# Designing a minibinder against a Spo0E-like protein

The target is a Spo0E-like sporulation regulatory protein from Bacillus. Its site is largely helical, mixing hydrophobic side chains with polar and charged ones.

Target sequence: MGIHTKKFINNLEQKITFCLGKVLRSLQYDEKHTSNQVIQNIINDINIMMSLIEVYMVIEEESIKELKHLHTQLIETRSYIETEYERLQVSS

The starting binder has 86 residues and meets the target through two helices and the loop between them: MSEKTKDERHERLLSLLEGHIDYLEERQEEGDYDFDIYTLEFLKEALIAYADNSGNSKRYKRISKLIDRLSAIIERAKKEEEEEED

Structure prediction before any mutation:
């Protein structure tokens, strides 16, 4: 059903923006009390969102192109977070 | 797509989803996960849609169990936000 996929896409875009905001805050301020747990929670949320995209890809072939794009964005976002977090770990 | 390949795709996806629910239950018991209730409700909507498009009764039952587990997670998360220490 197209309406479920459109609602999902809208909500997912908002969640990606929220996750990026958390990352930027953590990386900019290097907050000693929030960085590890916040980063791990963000990565877990991304993994859950990737699985939700796969659900809609199985259900709704009409929007597969849009869903693949969002999935790729999540992979790239996760890779960015892991790279920046690895940099912080090496420096300590 | 062959019937075997479709079944393998569903099995992998269901295993991933079950792992996510296991993870959420574990984090909820530890009190150490700050999930957005809205995101959990969104996951529940996706599982309901998946159950409606499951294709067979074994998948339907498996997905329905995940929906029941997630519903319990959501209800506890709502209760904890109202009652728990800040």

All structures and outcomes here come from computer models, with no experimental testing. Each trial is compared with the reference, the best design up to that point.

## Glutamate 45 to aspartate

What does shortening this acid on the binder's second helix do? Predicted binding is unchanged, and the starting design remains the reference. Both side chains only graze the target's Tyr56, so there seems little to lose.

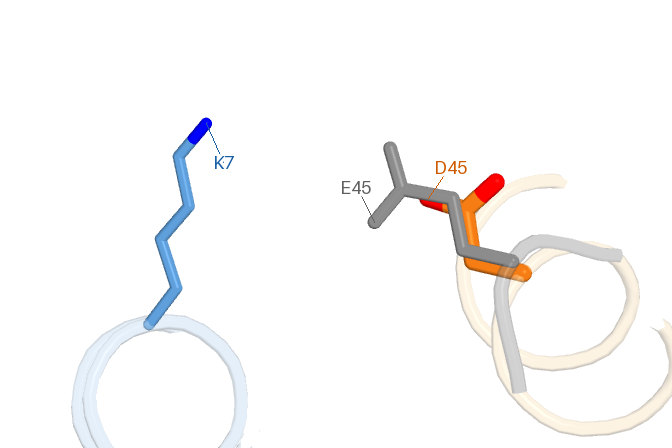
Glutamate 45 to aspartate near target Lys7, with the old side chain gray, the new one orange and target residues blue. Here and below, any dashes link polar atoms that lie close in one sampled model; the text counts only contacts that most of the models share.

## Tyrosine 50 to valine

Can a small, branched side chain replace this ring on the second helix? The change is predicted to impair binding severely. Tyr50 rests against the target's Val55, whereas the variant has no reliable modelled position on the target. Valine may be too short to reach.

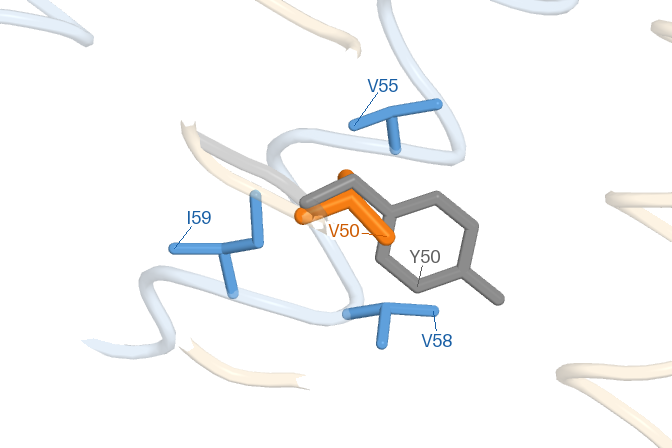
Tyrosine 50 to valine, laid onto the earlier pose, with target Val55, Val58 and Ile59.

## Phenylalanine 42 to lysine, tyrosine 50 to isoleucine

What if both of these rings go? Together the changes are predicted to impair binding greatly. In the reference, Phe42 lies against target Phe8 and Asn11, and Tyr50 against Val55; the variant cannot be placed with confidence. The new charge, the shorter branched side chain or both could be responsible.

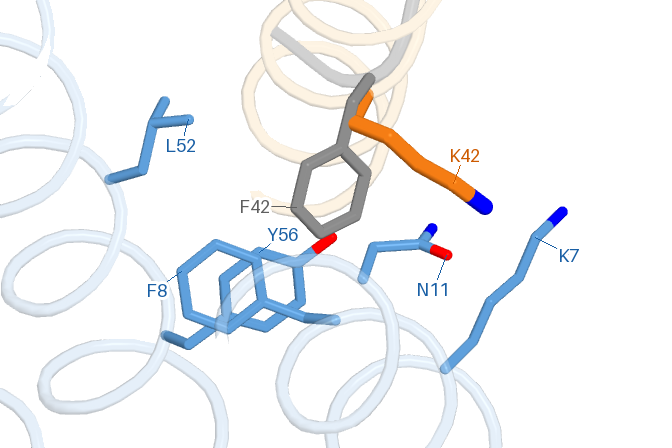
Phenylalanine 42 to lysine, laid onto the earlier pose, with target Lys7, Phe8, Asn11, Leu52 and Tyr56.

## Arginine 12 to alanine, tyrosine 33 to tryptophan

How does the binder take a trimmed first-helix arginine and a larger loop ring? Predicted binding holds level, and the pair is not kept. Arg12 forms a salt bridge with target Glu54, while Tyr33 touches Asn41 and hydrogen-bonds to Asp45. Neither replacement holds a steady contact, suggesting these interactions are dispensable in this design.

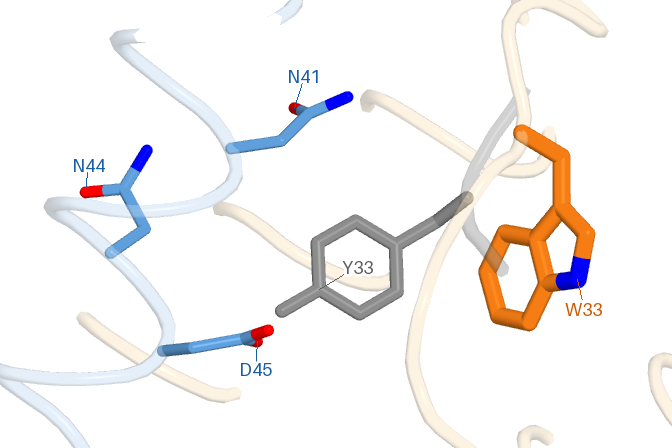
Tyrosine 33 to tryptophan, with target Asn41, Asn44 and Asp45.

## Leucine 43 to arginine

Is there room for a charge here on the second helix? Arginine is predicted to impair binding sharply. Leu43 sits against the target's Leu52, and without it no convincing complex emerges. A long, charged group probably suits this oily surface poorly.

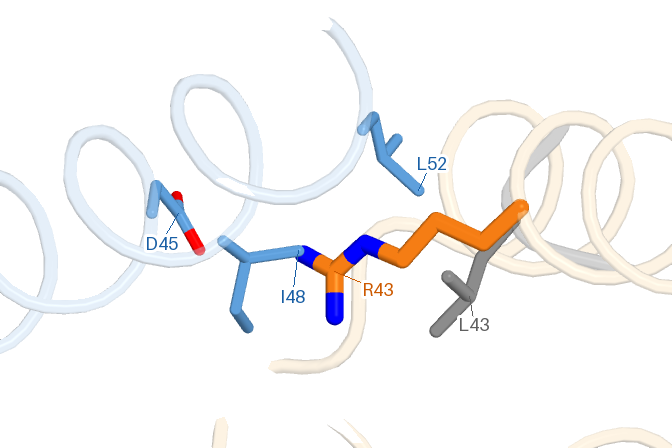
Leucine 43 to arginine, laid onto the earlier pose, with target Asp45, Ile48 and Leu52.

## Arginine 9 to glutamate

Does reversing a charge early in the first helix matter? No real shift in binding is predicted, so the reference stands. Arg9 leans on target Val58, while glutamate finds no lasting partner. The binder's Ala46 gains contact with target Leu52, perhaps offsetting the loss.

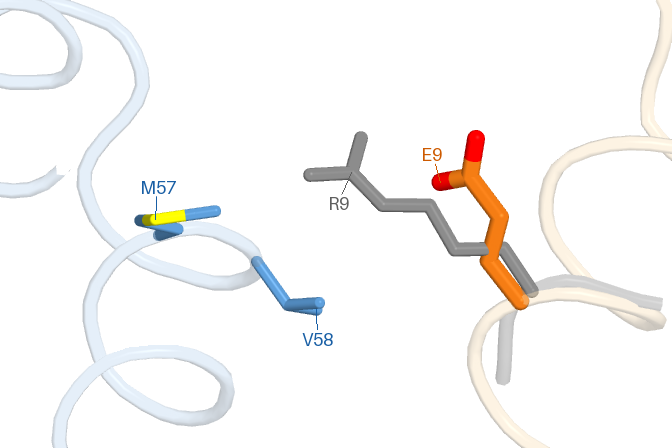
Arginine 9 to glutamate, with target Met57 and Val58.

## Tyrosine 50 to methionine

How does a flexible side chain fare here? Binding is predicted to stay about the same, and tyrosine is retained. Methionine still rests on target Val55, while contacts elsewhere come and go. Its length may provide the reach that valine lacks, without needing a ring.

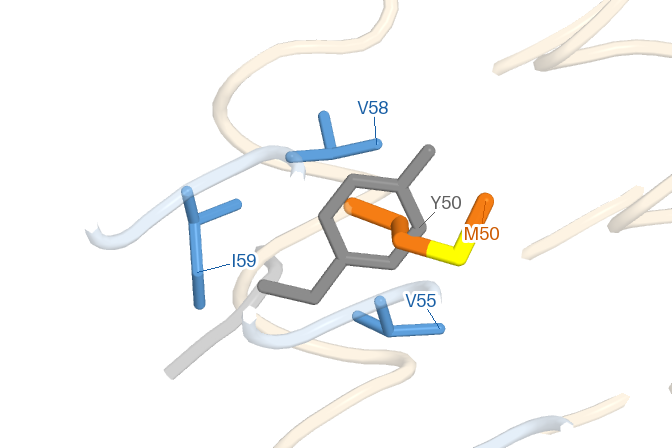
Tyrosine 50 to methionine, with target Val55, Val58 and Ile59.

## Histidine 20 to arginine, tyrosine 50 to glutamine

What follows from a polar replacement on each helix? The pair is predicted to impair binding. In the reference, His20 touches target Asn47 and Ile48 and hydrogen-bonds to Ser51, while Tyr50 meets Val55. The variant docks differently: Arg20 lies on target Ile16, Thr17 and Leu20 and bonds to Gln73, and Gln50 meets target Leu24. Neither change can be blamed alone.

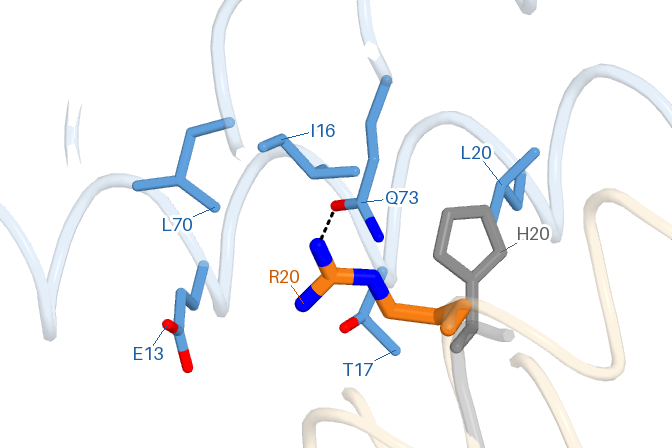
Histidine 20 to arginine, with the old binder laid onto the new pose, beside target Glu13, Ile16, Thr17, Leu20, Leu70 and Gln73.

## Glutamate 45 to asparagine

What about removing this charge? Predicted binding is unaffected, and the change is set aside. Asparagine, like glutamate and aspartate, only brushes target Tyr56, which suggests a peripheral position.

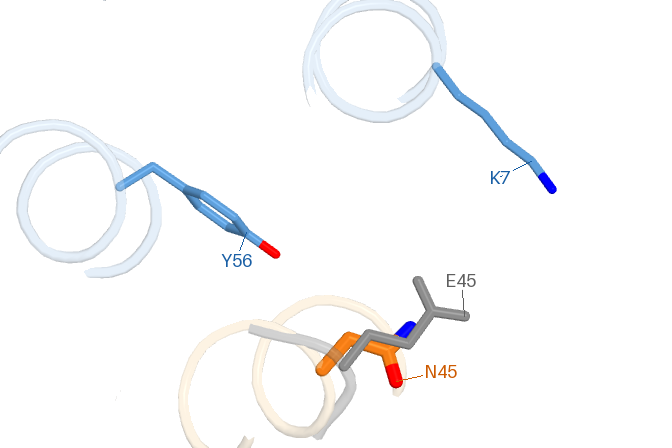
Glutamate 45 to asparagine, with target Lys7 and Tyr56.

## Leucine 43 to valine

What does a smaller hydrophobic side chain do here? It is predicted to improve binding, and this design becomes the reference. Leucine touches target Leu52; valine meets both Leu52 and Ile48, and the binder's Ala46 also reaches Leu52. Unlike arginine, valine keeps the patch nonpolar, and its compactness may let the helix settle more snugly.

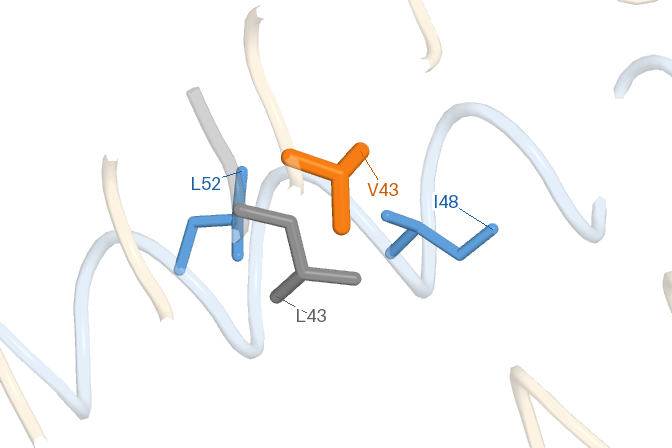
Leucine 43 to valine, with target Ile48 and Leu52.

## Threonine 39 to leucine, asparagine 53 to lysine

How do these second-helix changes combine? They are predicted to improve binding and join Val43 in the new reference. Thr39 touches and hydrogen-bonds to target Lys15, whereas leucine nestles against Cys19, Ile48 and Met49. Lys53 keeps asparagine's contact with target Ile59, and the binder's Lys6 gains a salt bridge to Glu61, though some packing elsewhere is lost. Leucine's hydrophobic fit is a plausible explanation, but neither change is tested alone.

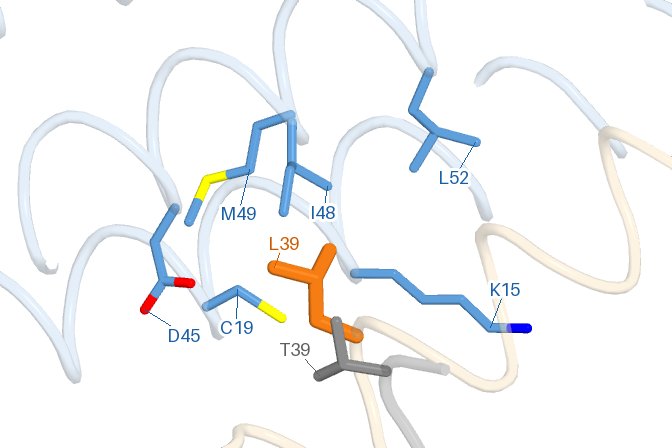
Threonine 39 to leucine, with target Lys15, Cys19, Asp45, Ile48, Met49 and Leu52.

## Leucine 16 to glutamate

Does an acid suit this first-helix position? Predicted binding hardly moves, and leucine stays. Leu16 only skims target Ser51 and Glu54. Glutamate brings a like charge near Glu54, but may be exposed enough for water to soften the repulsion.

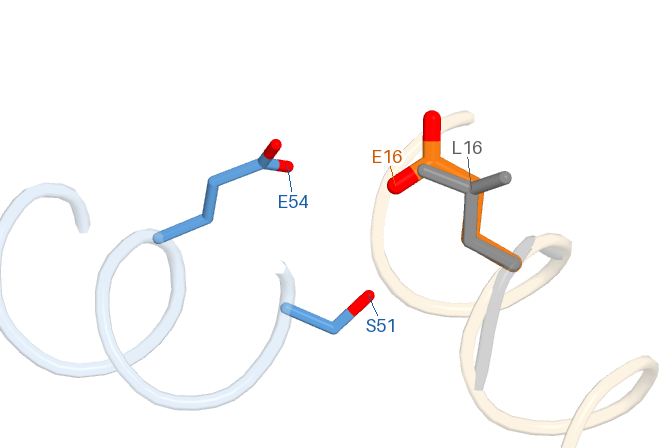
Leucine 16 to glutamate, with target Ser51 and Glu54.

## Tyrosine 23 to phenylalanine

What happens without this first-helix hydroxyl? Its removal is predicted to impair binding. Tyr23 hydrogen-bonds to target Gln37 and Asn41 and lies against Asn41 and Asn44; phenylalanine keeps only the Asn44 contact. The binder's Tyr33 also loses its bond to the Asn41 backbone. This amide-rich patch appears to favor a polar partner.

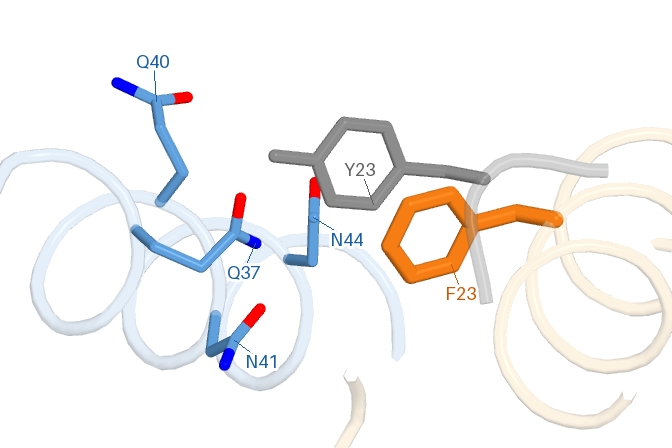
Tyrosine 23 to phenylalanine, with target Gln37, Gln40, Asn41 and Asn44.

## Tyrosine 50 to phenylalanine

And the same change at position 50? Phenylalanine is predicted to impair binding. In the current reference Tyr50 covers target Val55, Val58 and Ile59, which phenylalanine scarcely reaches, and the binder's His20 and Tyr23 lose hydrogen bonds. Since methionine is tolerated in the starting design, close packing may matter more than the hydroxyl itself.

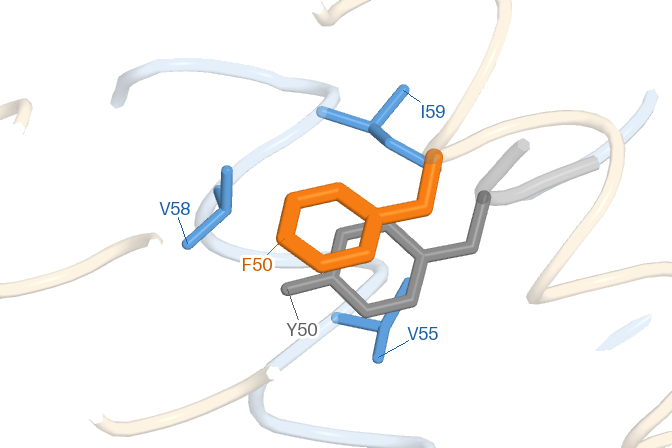
Tyrosine 50 to phenylalanine, with target Val55, Val58 and Ile59.

## Histidine 10 to phenylalanine

How does a nonpolar ring fare at this first-helix position? It is predicted to impair binding drastically, leaving no trustworthy model of the complex. His10 makes only glancing contact with target Val58, so the contacts do not explain an effect this large.

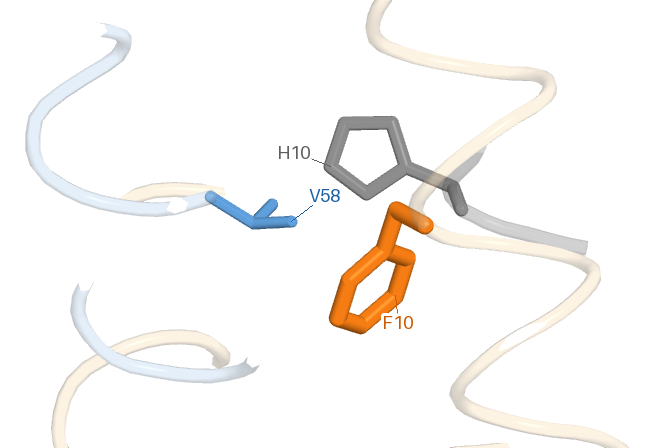
Histidine 10 to phenylalanine, laid onto the earlier pose, with target Val58.

## Histidine 20 to glycine

What if this side chain disappears? Glycine is predicted to impair binding heavily. His20 hydrogen-bonds to target Ser51 and the Asn47 backbone while resting on Asn47 and Ile48; glycine merely grazes Asn44. The binder's Arg27 and Asp32 lose hydrogen bonds too. Histidine seems to anchor the first helix, which flexible glycine may also destabilize.

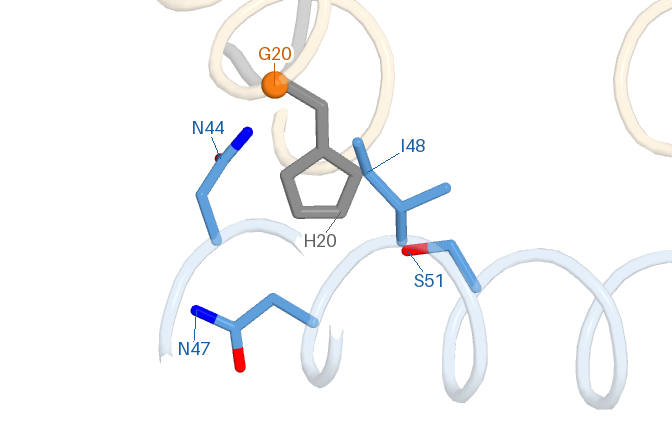
Histidine 20 to glycine, with target Asn44, Asn47, Ile48 and Ser51.

## Aspartate 32 to glutamate

What does lengthening this loop acid do? The change is predicted to impair binding. The backbone of Asp32 hydrogen-bonds to target Asn41, but Glu32 has no stable contact, and the binder's Lys6 loses its salt bridge to Glu61. Because the lost bond involves the backbone, aspartate may act by shaping the loop.

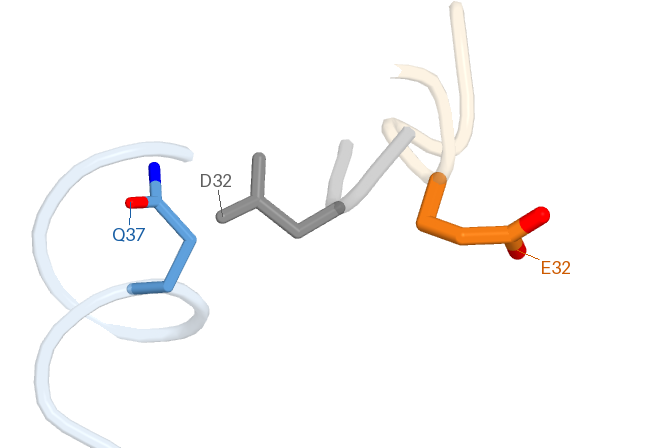
Aspartate 32 to glutamate, with target Gln37.

## Leucine 16 to phenylalanine, leucine 24 to glutamate

What comes of replacing these first-helix leucines? Jointly the changes are predicted to impair binding severely. Phe16, like leucine, only skims target Ser51. The binder's Leu24 rests on target Ile48, whereas glutamate gives up that contact and sits near the acidic Asp45, as the binder's Asp36 now does too. Lost packing and repulsion are likely causes, though phenylalanine may contribute.

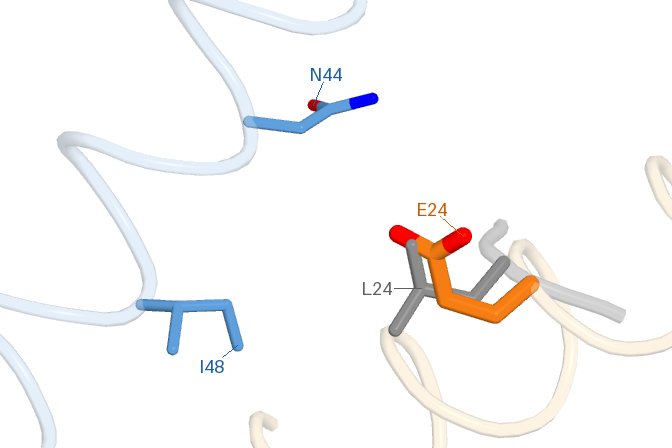
Leucine 24 to glutamate, with target Asn44 and Ile48.

## Alanine 46 to serine

How does an added hydroxyl fare on the second helix? Serine is predicted to impair binding. It keeps alanine's contact with target Tyr56, hydrogen-bonds to that residue and touches Leu52. However, the binder's Tyr23 loses its bonds to Gln37 and Asn41, and Lys6 its salt bridge to Glu61. A local gain may come at the cost of the wider fit.

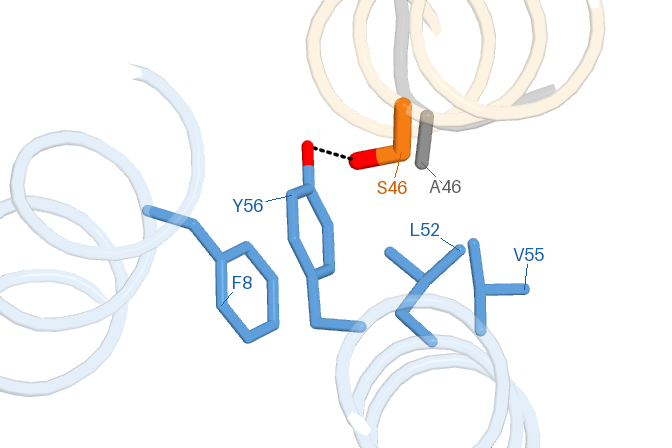
Alanine 46 to serine, with target Phe8, Leu52, Val55 and Tyr56.

## The resulting design

The best design carries leucine 43 to valine, threonine 39 to leucine and asparagine 53 to lysine. Together they are predicted to improve binding greatly over the start, with a confidently modelled interface.

Final sequence: MSEKTKDERHERLLSLLEGHIDYLEERQEEGDYDFDIYLLEFVKEALIAYADKSGNSKRYKRISKLIDRLSAIIERAKKEEEEEED

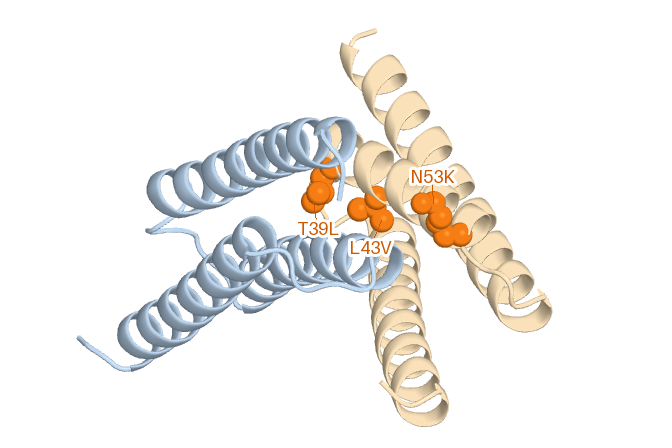
The final complex, with the target pale blue, the binder pale orange and side chains that differ from the start as orange spheres.

## What the target wants from a binder

The predictions favor a hydrophobic face on the binder's second helix: compact Val43 near target Ile48 and Leu52, small Ala46 against Tyr56, and a long side chain such as Tyr50 reaching Val55, Val58 and Ile59. Leu39, against Cys19, Ile48 and Met49, is favored together with Lys53. The binder's Phe42 and Leu24 add nonpolar packing, though each is changed only as part of a pair.

Along the target's polar stretch, the models favor the binder's His20 bonding to Asn47 and Ser51, the Tyr23 hydroxyl meeting Gln37 and Asn41, and Asp32 in the loop. Binder positions 9 and 45 look more forgiving, as does 16 toward glutamate.

The predictions argue against charge in the hydrophobic contacts, an acid near target Asp45, and stripping His20 or Tyr23 of their bonding groups. They also disfavor valine or phenylalanine at binder position 50, phenylalanine at 10, glutamate at 32 and serine at 46.